Target, GTP pyrophosphokinase from the Terrabacteria group (possibly one domain of it): MINTKLTRKAMVIAYNAHMGQFDKASVPYIYHPIHIAEEMDDEVSCIVALLHDVVEDTSVTFTDLEKEFPKEVIEALKLLTHGDGVNYMEYIENIKSNEIATKVKIGDLKHNMDTSRLDIITDEDLIRKEKYKRSLEILES

Starting binder, a nanobody (VHH): QVQLVESGGALVQPGGSLRLSCAASGFIVNYYTMRWYRQAPGKEREWVAGMKPRSGKTSYEDSVKGRFTISRDDARNTVYLQMNSLKPEDTAVYYCNVRLLDHYWGQGTQVTVSS

Residues are numbered sequentially along each chain, with no antibody scheme. The site on the target consisted mostly of loops: Gly20 to Lys24, an acidic stretch from Val55 to Val60, and a segment around Asp84. Helices contributed residues such as Tyr29, Asn112, Arg128 and Tyr132. At the start, the binder's CDR1 lay along the first loop and reached the acidic stretch, CDR2 lay mainly against that stretch, and CDR3 extended from there to the helices. All structures and outcomes here were in silico predictions, with binding judged by a model's interface score and never measured.

## Design 1: CDR1 and CDR3

The swaps were Tyr31→Lys + Tyr32→Asn + Leu101→Phe. Binder Tyr31 had packed against target Gly20, with a backbone hydrogen bond to Gln21. Tyr32 had rested on target Gln21 and hydrogen-bonded to the Phe22 backbone, while Leu101 had sat among target Asp23, Tyr29, His32 and Asn112.

This design was a poorer predicted binder than the start. It had no reliable placement on the target, so no new contacts could be read, and no single swap could be blamed.

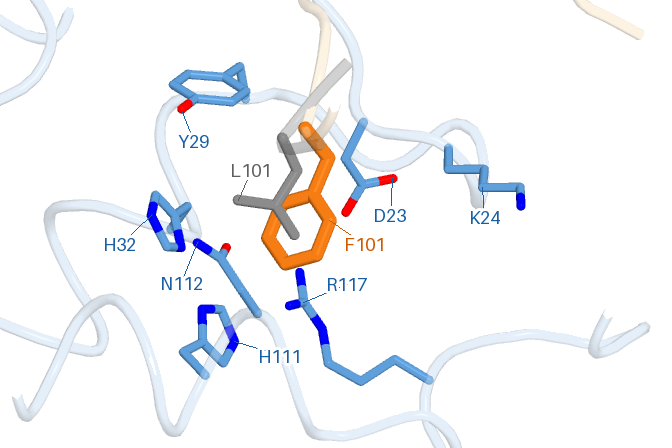
Leu101→Phe near target Asp23, Tyr29, His32 and Asn112, with the old side chain gray, the new one orange and target residues blue. Each close-up shows one of several predicted models, with close polar atoms joined by dashes; the discussion ignores those that don't recur across predictions.

## Design 2: position 33

Thr33→Val replaced a CDR1 residue that had hydrogen-bonded to the backbone of target Glu56.

Predicted binding was stronger, and this design became the running best. Val33 packed against target Asp57, and binder Arg35 gained a hydrogen bond to the Glu56 backbone. Binder Lys52 lost its bond to that backbone, and Pro53 lost its packing on Asp57. Valine has threonine's shape with a methyl in place of the hydroxyl, so the position may have been better used for packing, with Arg35 meeting the polar need.

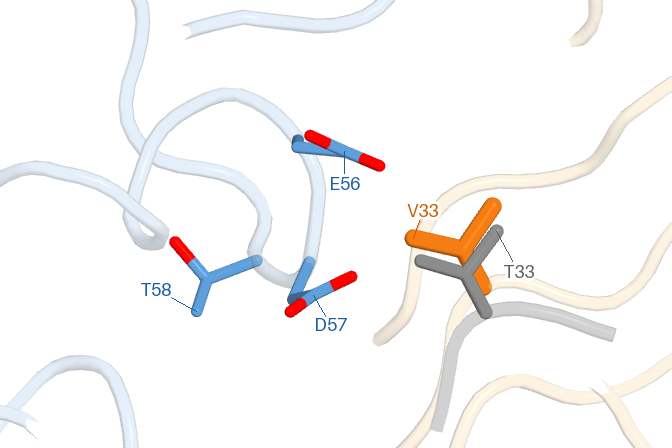
Thr33→Val beside target Glu56, Asp57 and Thr58.

## Design 3: CDR1 and CDR3

Next came Tyr31→His + Tyr32→Asn + Leu101→Phe. The two tyrosines had lain along target Gly20 to Phe22, and Leu101 had touched target Asp23, Tyr29 and His32.

The modelled interaction got weaker than in the running best, and the pose was uncertain. Histidine in place of lysine at position 31 had not rescued the combination, though the cause remained unresolved.

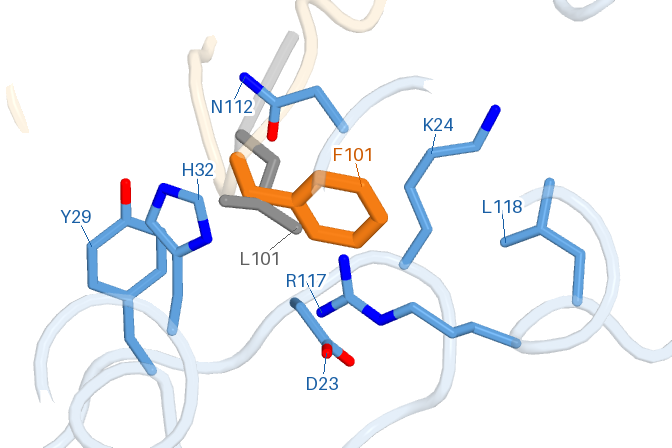
Leu101→Phe with target Asp23, Lys24, Tyr29 and His32.

## Design 4: position 32

Tyr32→Trp altered the CDR1 ring that had packed on target Gln21 and hydrogen-bonded to the Phe22 backbone.

The swap was predicted to impair binding severely, and no dependable complex emerged. The larger indole may have been too bulky for the space beside this target loop.

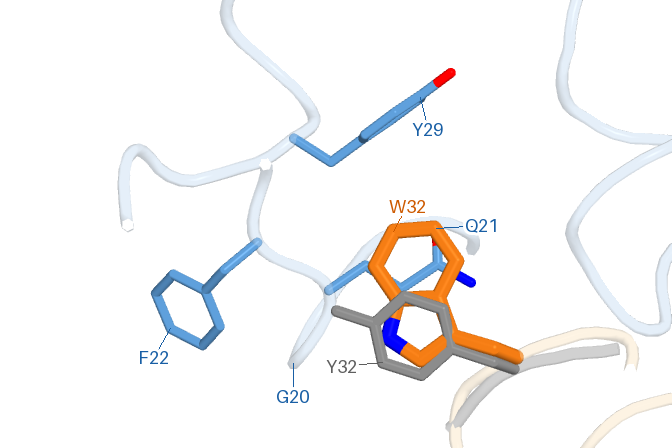
Tyr32→Trp near target Gly20, Gln21, Phe22 and Tyr29.

## Design 5: two arginines

The swaps were Arg54→Glu + Arg99→Ile. In CDR2, Arg54 had hydrogen-bonded to the backbone of target Met19. In CDR3, Arg99 had formed salt bridges with target Asp53, Glu56 and Asp57, also packing on Asp57.

This design was far inferior by the score and had no settled pose. Removing two positive charges and adding a negative one probably suited the acidic site badly, although the two effects could not be separated.

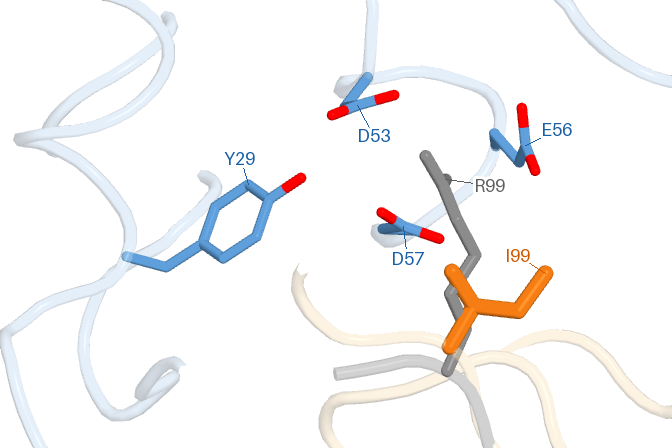
Arg99→Ile among target Tyr29, Asp53, Glu56 and Asp57.

## Design 6: all three CDRs

This design combined Tyr32→Leu + Lys52→Arg + Arg99→Lys. Tyr32 had contacted target Gln21 and Phe22, Lys52 had hydrogen-bonded to the backbone of target Val55 and Thr58, and Arg99 had paired with the acidic cluster.

Predicted binding was much weaker, with no trustworthy placement. Net charge was unchanged, so charge alone was evidently insufficient. The differing reach and hydrogen-bond geometry of lysine and arginine may have mattered, as may the leucine.

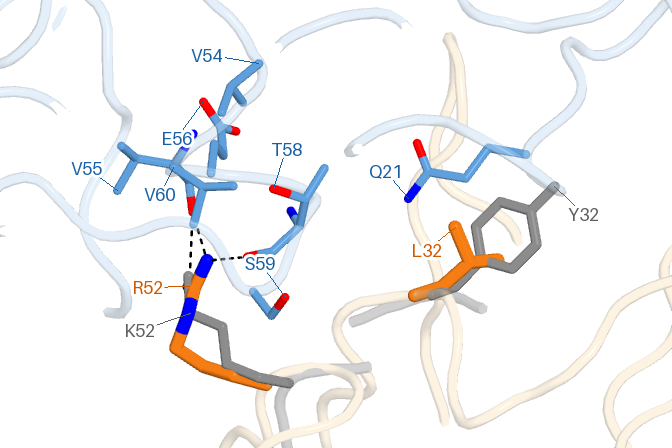
Lys52→Arg and Tyr32→Leu with target Gln21, Val55, Glu56 and Thr58.

## Design 7: position 31

Tyr31→His was tested alone, at the residue that had packed on target Gly20 and bonded through its backbone to Gln21.

Predicted binding was essentially unchanged, and the swap was not kept. His31 preserved both contacts and added a hydrogen bond to the Gly20 backbone, while binder Arg99 stopped packing on target Asp57. Either ring seemed able to cover the glycine, so histidine by itself was an unlikely explanation for design 3.

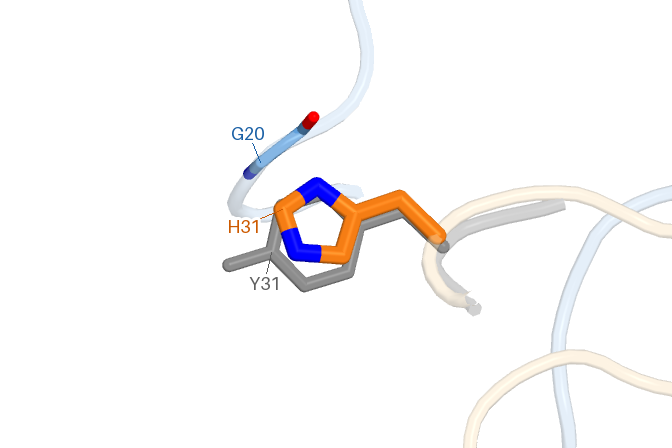
Tyr31→His against target Gly20.

## Design 8: position 99

Arg99→Tyr replaced the side chain that had bridged to target Asp53, Glu56 and Asp57.

The result was a far poorer predicted binder that could not be placed with confidence. This swap isolated position 99. A neutral ring cannot form salt bridges, and their loss probably removed an anchor of the interface.

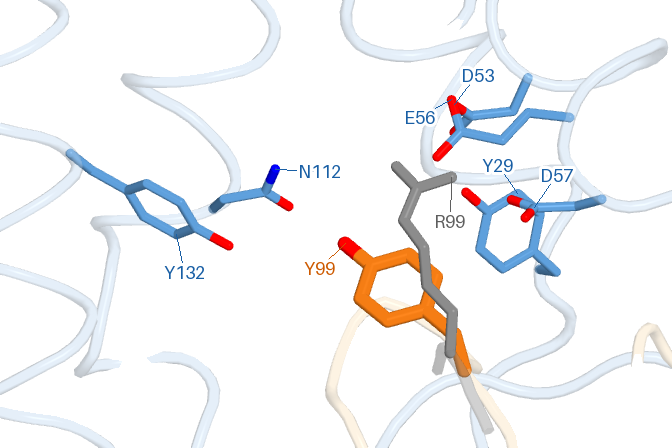
Arg99→Tyr with target Asp53, Glu56, Asp57 and Tyr29.

## Design 9: CDR2 and CDR3

The swaps were Lys52→Asn + Leu100→Ile. Lys52 had bonded to the backbone of target Val55 and Thr58, whereas Leu100 had only grazed target Phe22 and Lys24.

The modelled interaction got much weaker, and the binding mode was unclear. Short, neutral asparagine might not have reached the carbonyls that lysine had, but the β-branched isoleucine could also have disturbed CDR3.

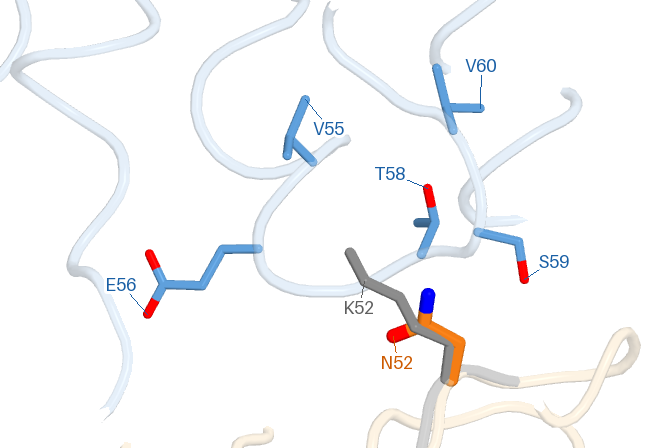
Lys52→Asn near target Val55, Glu56 and Thr58.

## Design 10: position 101

Leu101→Pro changed the CDR3 residue that had packed against target Asp23, Tyr29 and His32.

The design was about level with the running best by the score and was set aside. Pro101 retained only the Tyr29 contact, and binder Arg99 lost its packing on target Asp57. Leucine's wider contacts apparently contributed little.

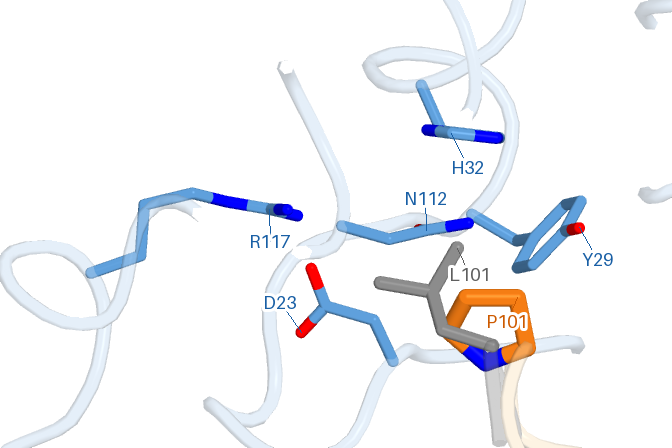
Leu101→Pro with target Asp23, Tyr29 and His32.

## Design 11: position 101

Leu101→Ile put an isomer in the same spot beside target Asp23, Tyr29 and His32.

Predicted binding stayed about the same, so leucine remained. Ile101 packed on target Asp23, Tyr29 and Asn112. Together with proline, this suggested room for nonpolar side chains of several shapes.

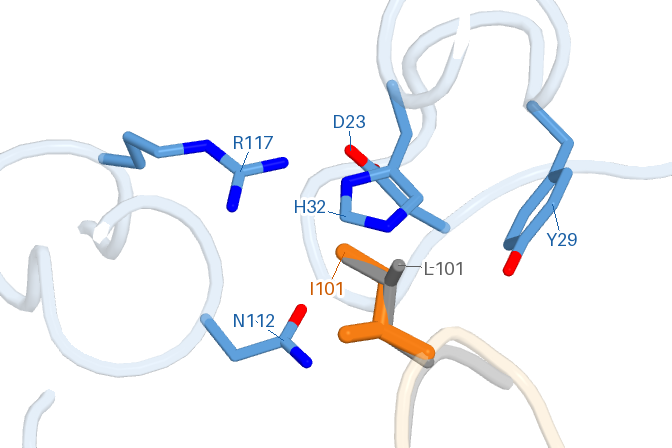
Leu101→Ile near target Asp23, Tyr29, His32 and Asn112.

## Design 12: CDR1 and CDR2

The swaps were Asn30→Phe + Ser55→Asp. Binder Asn30 had made no persistent contact, and Ser55 had only brushed target Ser59.

The modelled interaction hardly changed, and neither swap was kept. Phe30 stayed off the target and Asp55 remained marginal, probably too peripheral for the added bulk or charge to count.

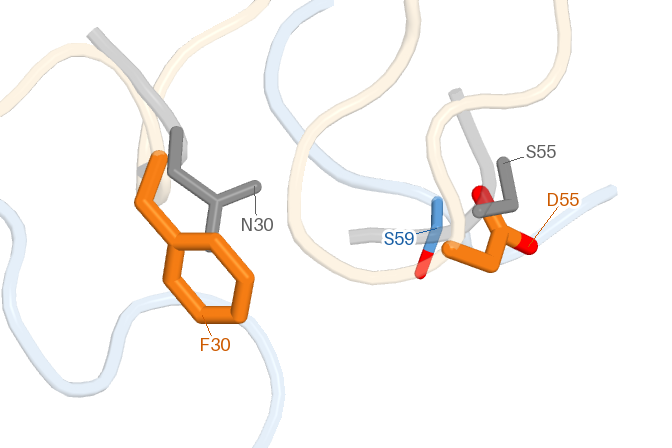
Ser55→Asp and Asn30→Phe, with target Ser59.

## Design 13: all three CDRs

This design carried Val33→His + Arg54→Ser + Arg99→His. Val33 had packed on target Asp57, Arg54 had bonded to the target Met19 backbone, and Arg99 had held the acidic cluster.

Together the swaps were predicted to impair binding greatly, leaving no credible pose. Histidine is short and mostly neutral, so the loss of Arg99 was a likely cause, in line with design 8, though the other swaps could have contributed.

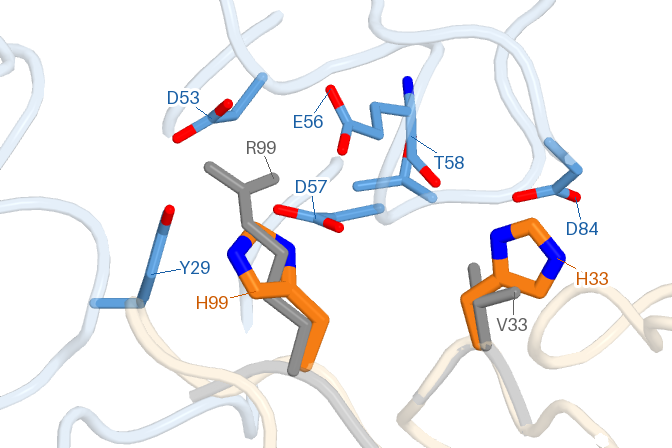
Arg99→His and Val33→His with target Asp53, Glu56, Asp57 and Thr58.

## Design 14: position 59

Ser59→Arg changed a binder CDR2 residue that had been in faint contact with target Asp84.

Predicted binding was much as before, and the running best stood. Arg59 also just skimmed Asp84 and formed no salt bridge. A positive charge merely near an acid seemed to add little.

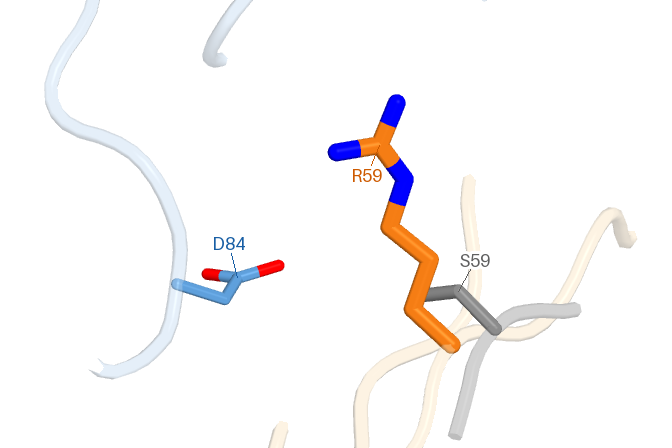
Binder Ser59→Arg near target Asp84.

## Design 15: CDR1 and CDR3

The swaps were Tyr32→Asn + Leu101→Phe + His103→Gly. Tyr32 had contacted target Gln21 and Phe22, Leu101 had packed on target Asp23, Tyr29 and His32, and His103 had lightly touched target Arg128.

This was a better predicted binder and became the running best. Phe101 packed along target Phe22, Asp23 and Lys24. Asn32 only grazed target Gln21, and Gly103 only grazed Glu124 and Arg128. Binder Leu100 gained packing on target Gln21 and Tyr29. Binder Arg99 gained packing on target Glu56 but lost its Asp53 salt bridge, and Arg35 lost its links to Glu56 and Asp84.

Asn32 and Phe101 had both appeared in designs 1 and 3, which also changed Tyr31 and retained His103. Glycine's flexibility may have let CDR3 settle differently, but no swap here was tested alone.

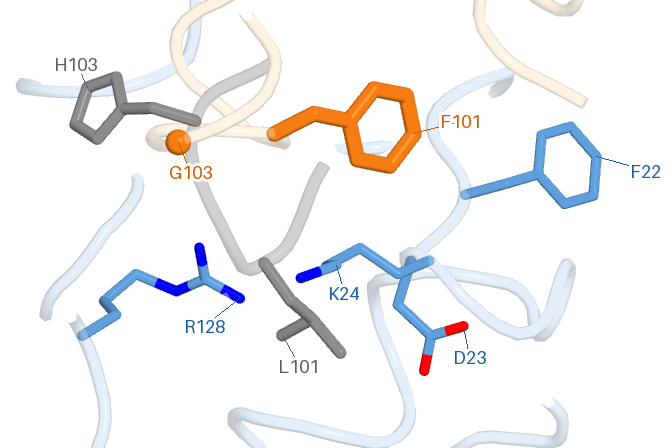
Leu101→Phe and His103→Gly with target Phe22, Asp23, Lys24 and Arg128, the old binder laid onto the new pose.

## Design 16: position 29

Val29→Leu changed a binder CDR1 residue with no lasting target contact.

The design was superior by the score and took over as the running best. Leu29 also stayed off the target, yet binder Arg35 regained its hydrogen bond to the target Glu56 backbone and its salt bridge with Asp84. Binder Arg54 lost its bond to target Met19, and Phe101 lost its packing on Phe22. The effect was presumably indirect, perhaps through repacking beneath CDR1.

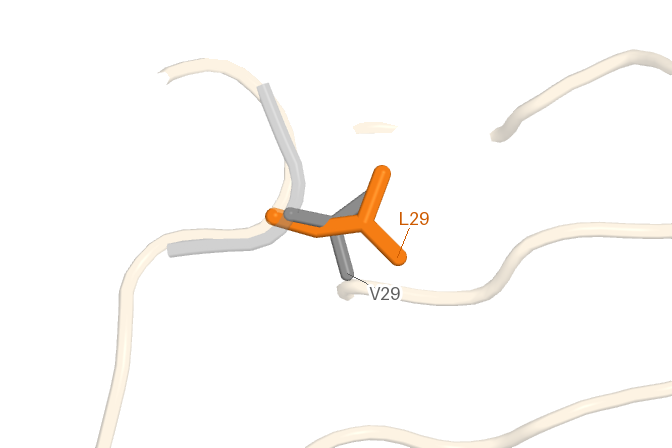
Val29→Leu, with no target residue close enough to be drawn.

## Design 17: CDR1 and CDR2

The swaps were Tyr31→His + Arg54→Gly. Tyr31 had packed on target Gly20 with a backbone bond to Gln21, and Arg54 by now had no stable contact.

The modelled interaction got stronger, and both swaps were kept. His31 retained the old contacts and hydrogen-bonded to the target Gly20 backbone, Gly54 made no steady contact, and binder Asp102 gained a backbone hydrogen bond to target Lys24. Histidine alone had been neutral in design 7, so the gain may have come from the glycine, the pairing or the changed background.

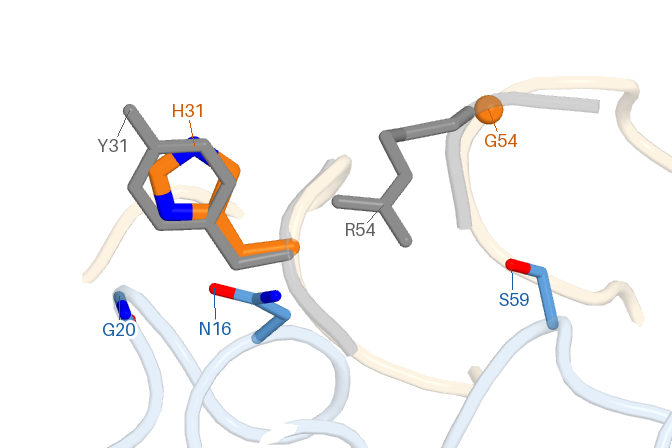
Tyr31→His and Arg54→Gly with target Asn16, Gly20 and Ser59.

## The overall best

Design 17 was the best overall, a far better predicted binder than the start, with a confidently modelled interface. It carried Val29→Leu + Tyr31→His + Tyr32→Asn + Thr33→Val + Arg54→Gly + Leu101→Phe + His103→Gly.

Final sequence: QVQLVESGGALVQPGGSLRLSCAASGFILNHNVMRWYRQAPGKEREWVAGMKPGSGKTSYEDSVKGRFTISRDDARNTVYLQMNSLKPEDTAVYYCNVRLFDGYWGQGTQVTVSS

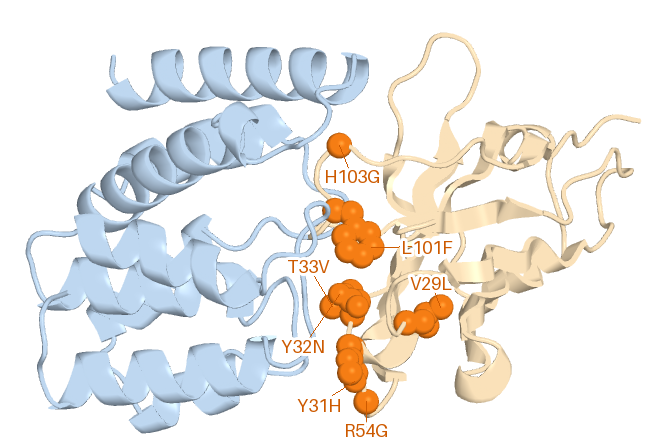
The whole final complex, with the target pale blue, the binder pale orange and the side chains that differ from the start as orange spheres.

## What the predictions favored

The predictions favored well-placed positive side chains against the target's acidic loops. Binder Arg99 had the clearest support, and it ended in salt bridges with target Glu56 and Asp84 and a hydrogen bond to the His82 backbone. Binder Arg35 also paired with target Asp84, and Lys52 bonded to the Val55 and Thr58 backbone.

Around these, the models favored nonpolar packing: binder Val33 on target Asp57, Pro53 on Thr58, framework Trp47 on Asp84 and Gly85, Leu100 on Gln21, Tyr29 and Asp57, and Phe101 on Asp23 and Lys24. A histidine or tyrosine ring at binder position 31 suited target Gly20. The acidic binder Asp102 held target Arg128 and Tyr132, although it was never varied, and neither were Arg35, Trp47 or Pro53. Leu29 appeared to help indirectly, while the glycines at 54 and 103 were supported only in combination.

The predictions argued against replacing Arg99, against tryptophan at position 32 and, less cleanly, against changing Lys52. Extra bulk or charge at the peripheral binder positions 30, 55 and 59 brought no predicted benefit.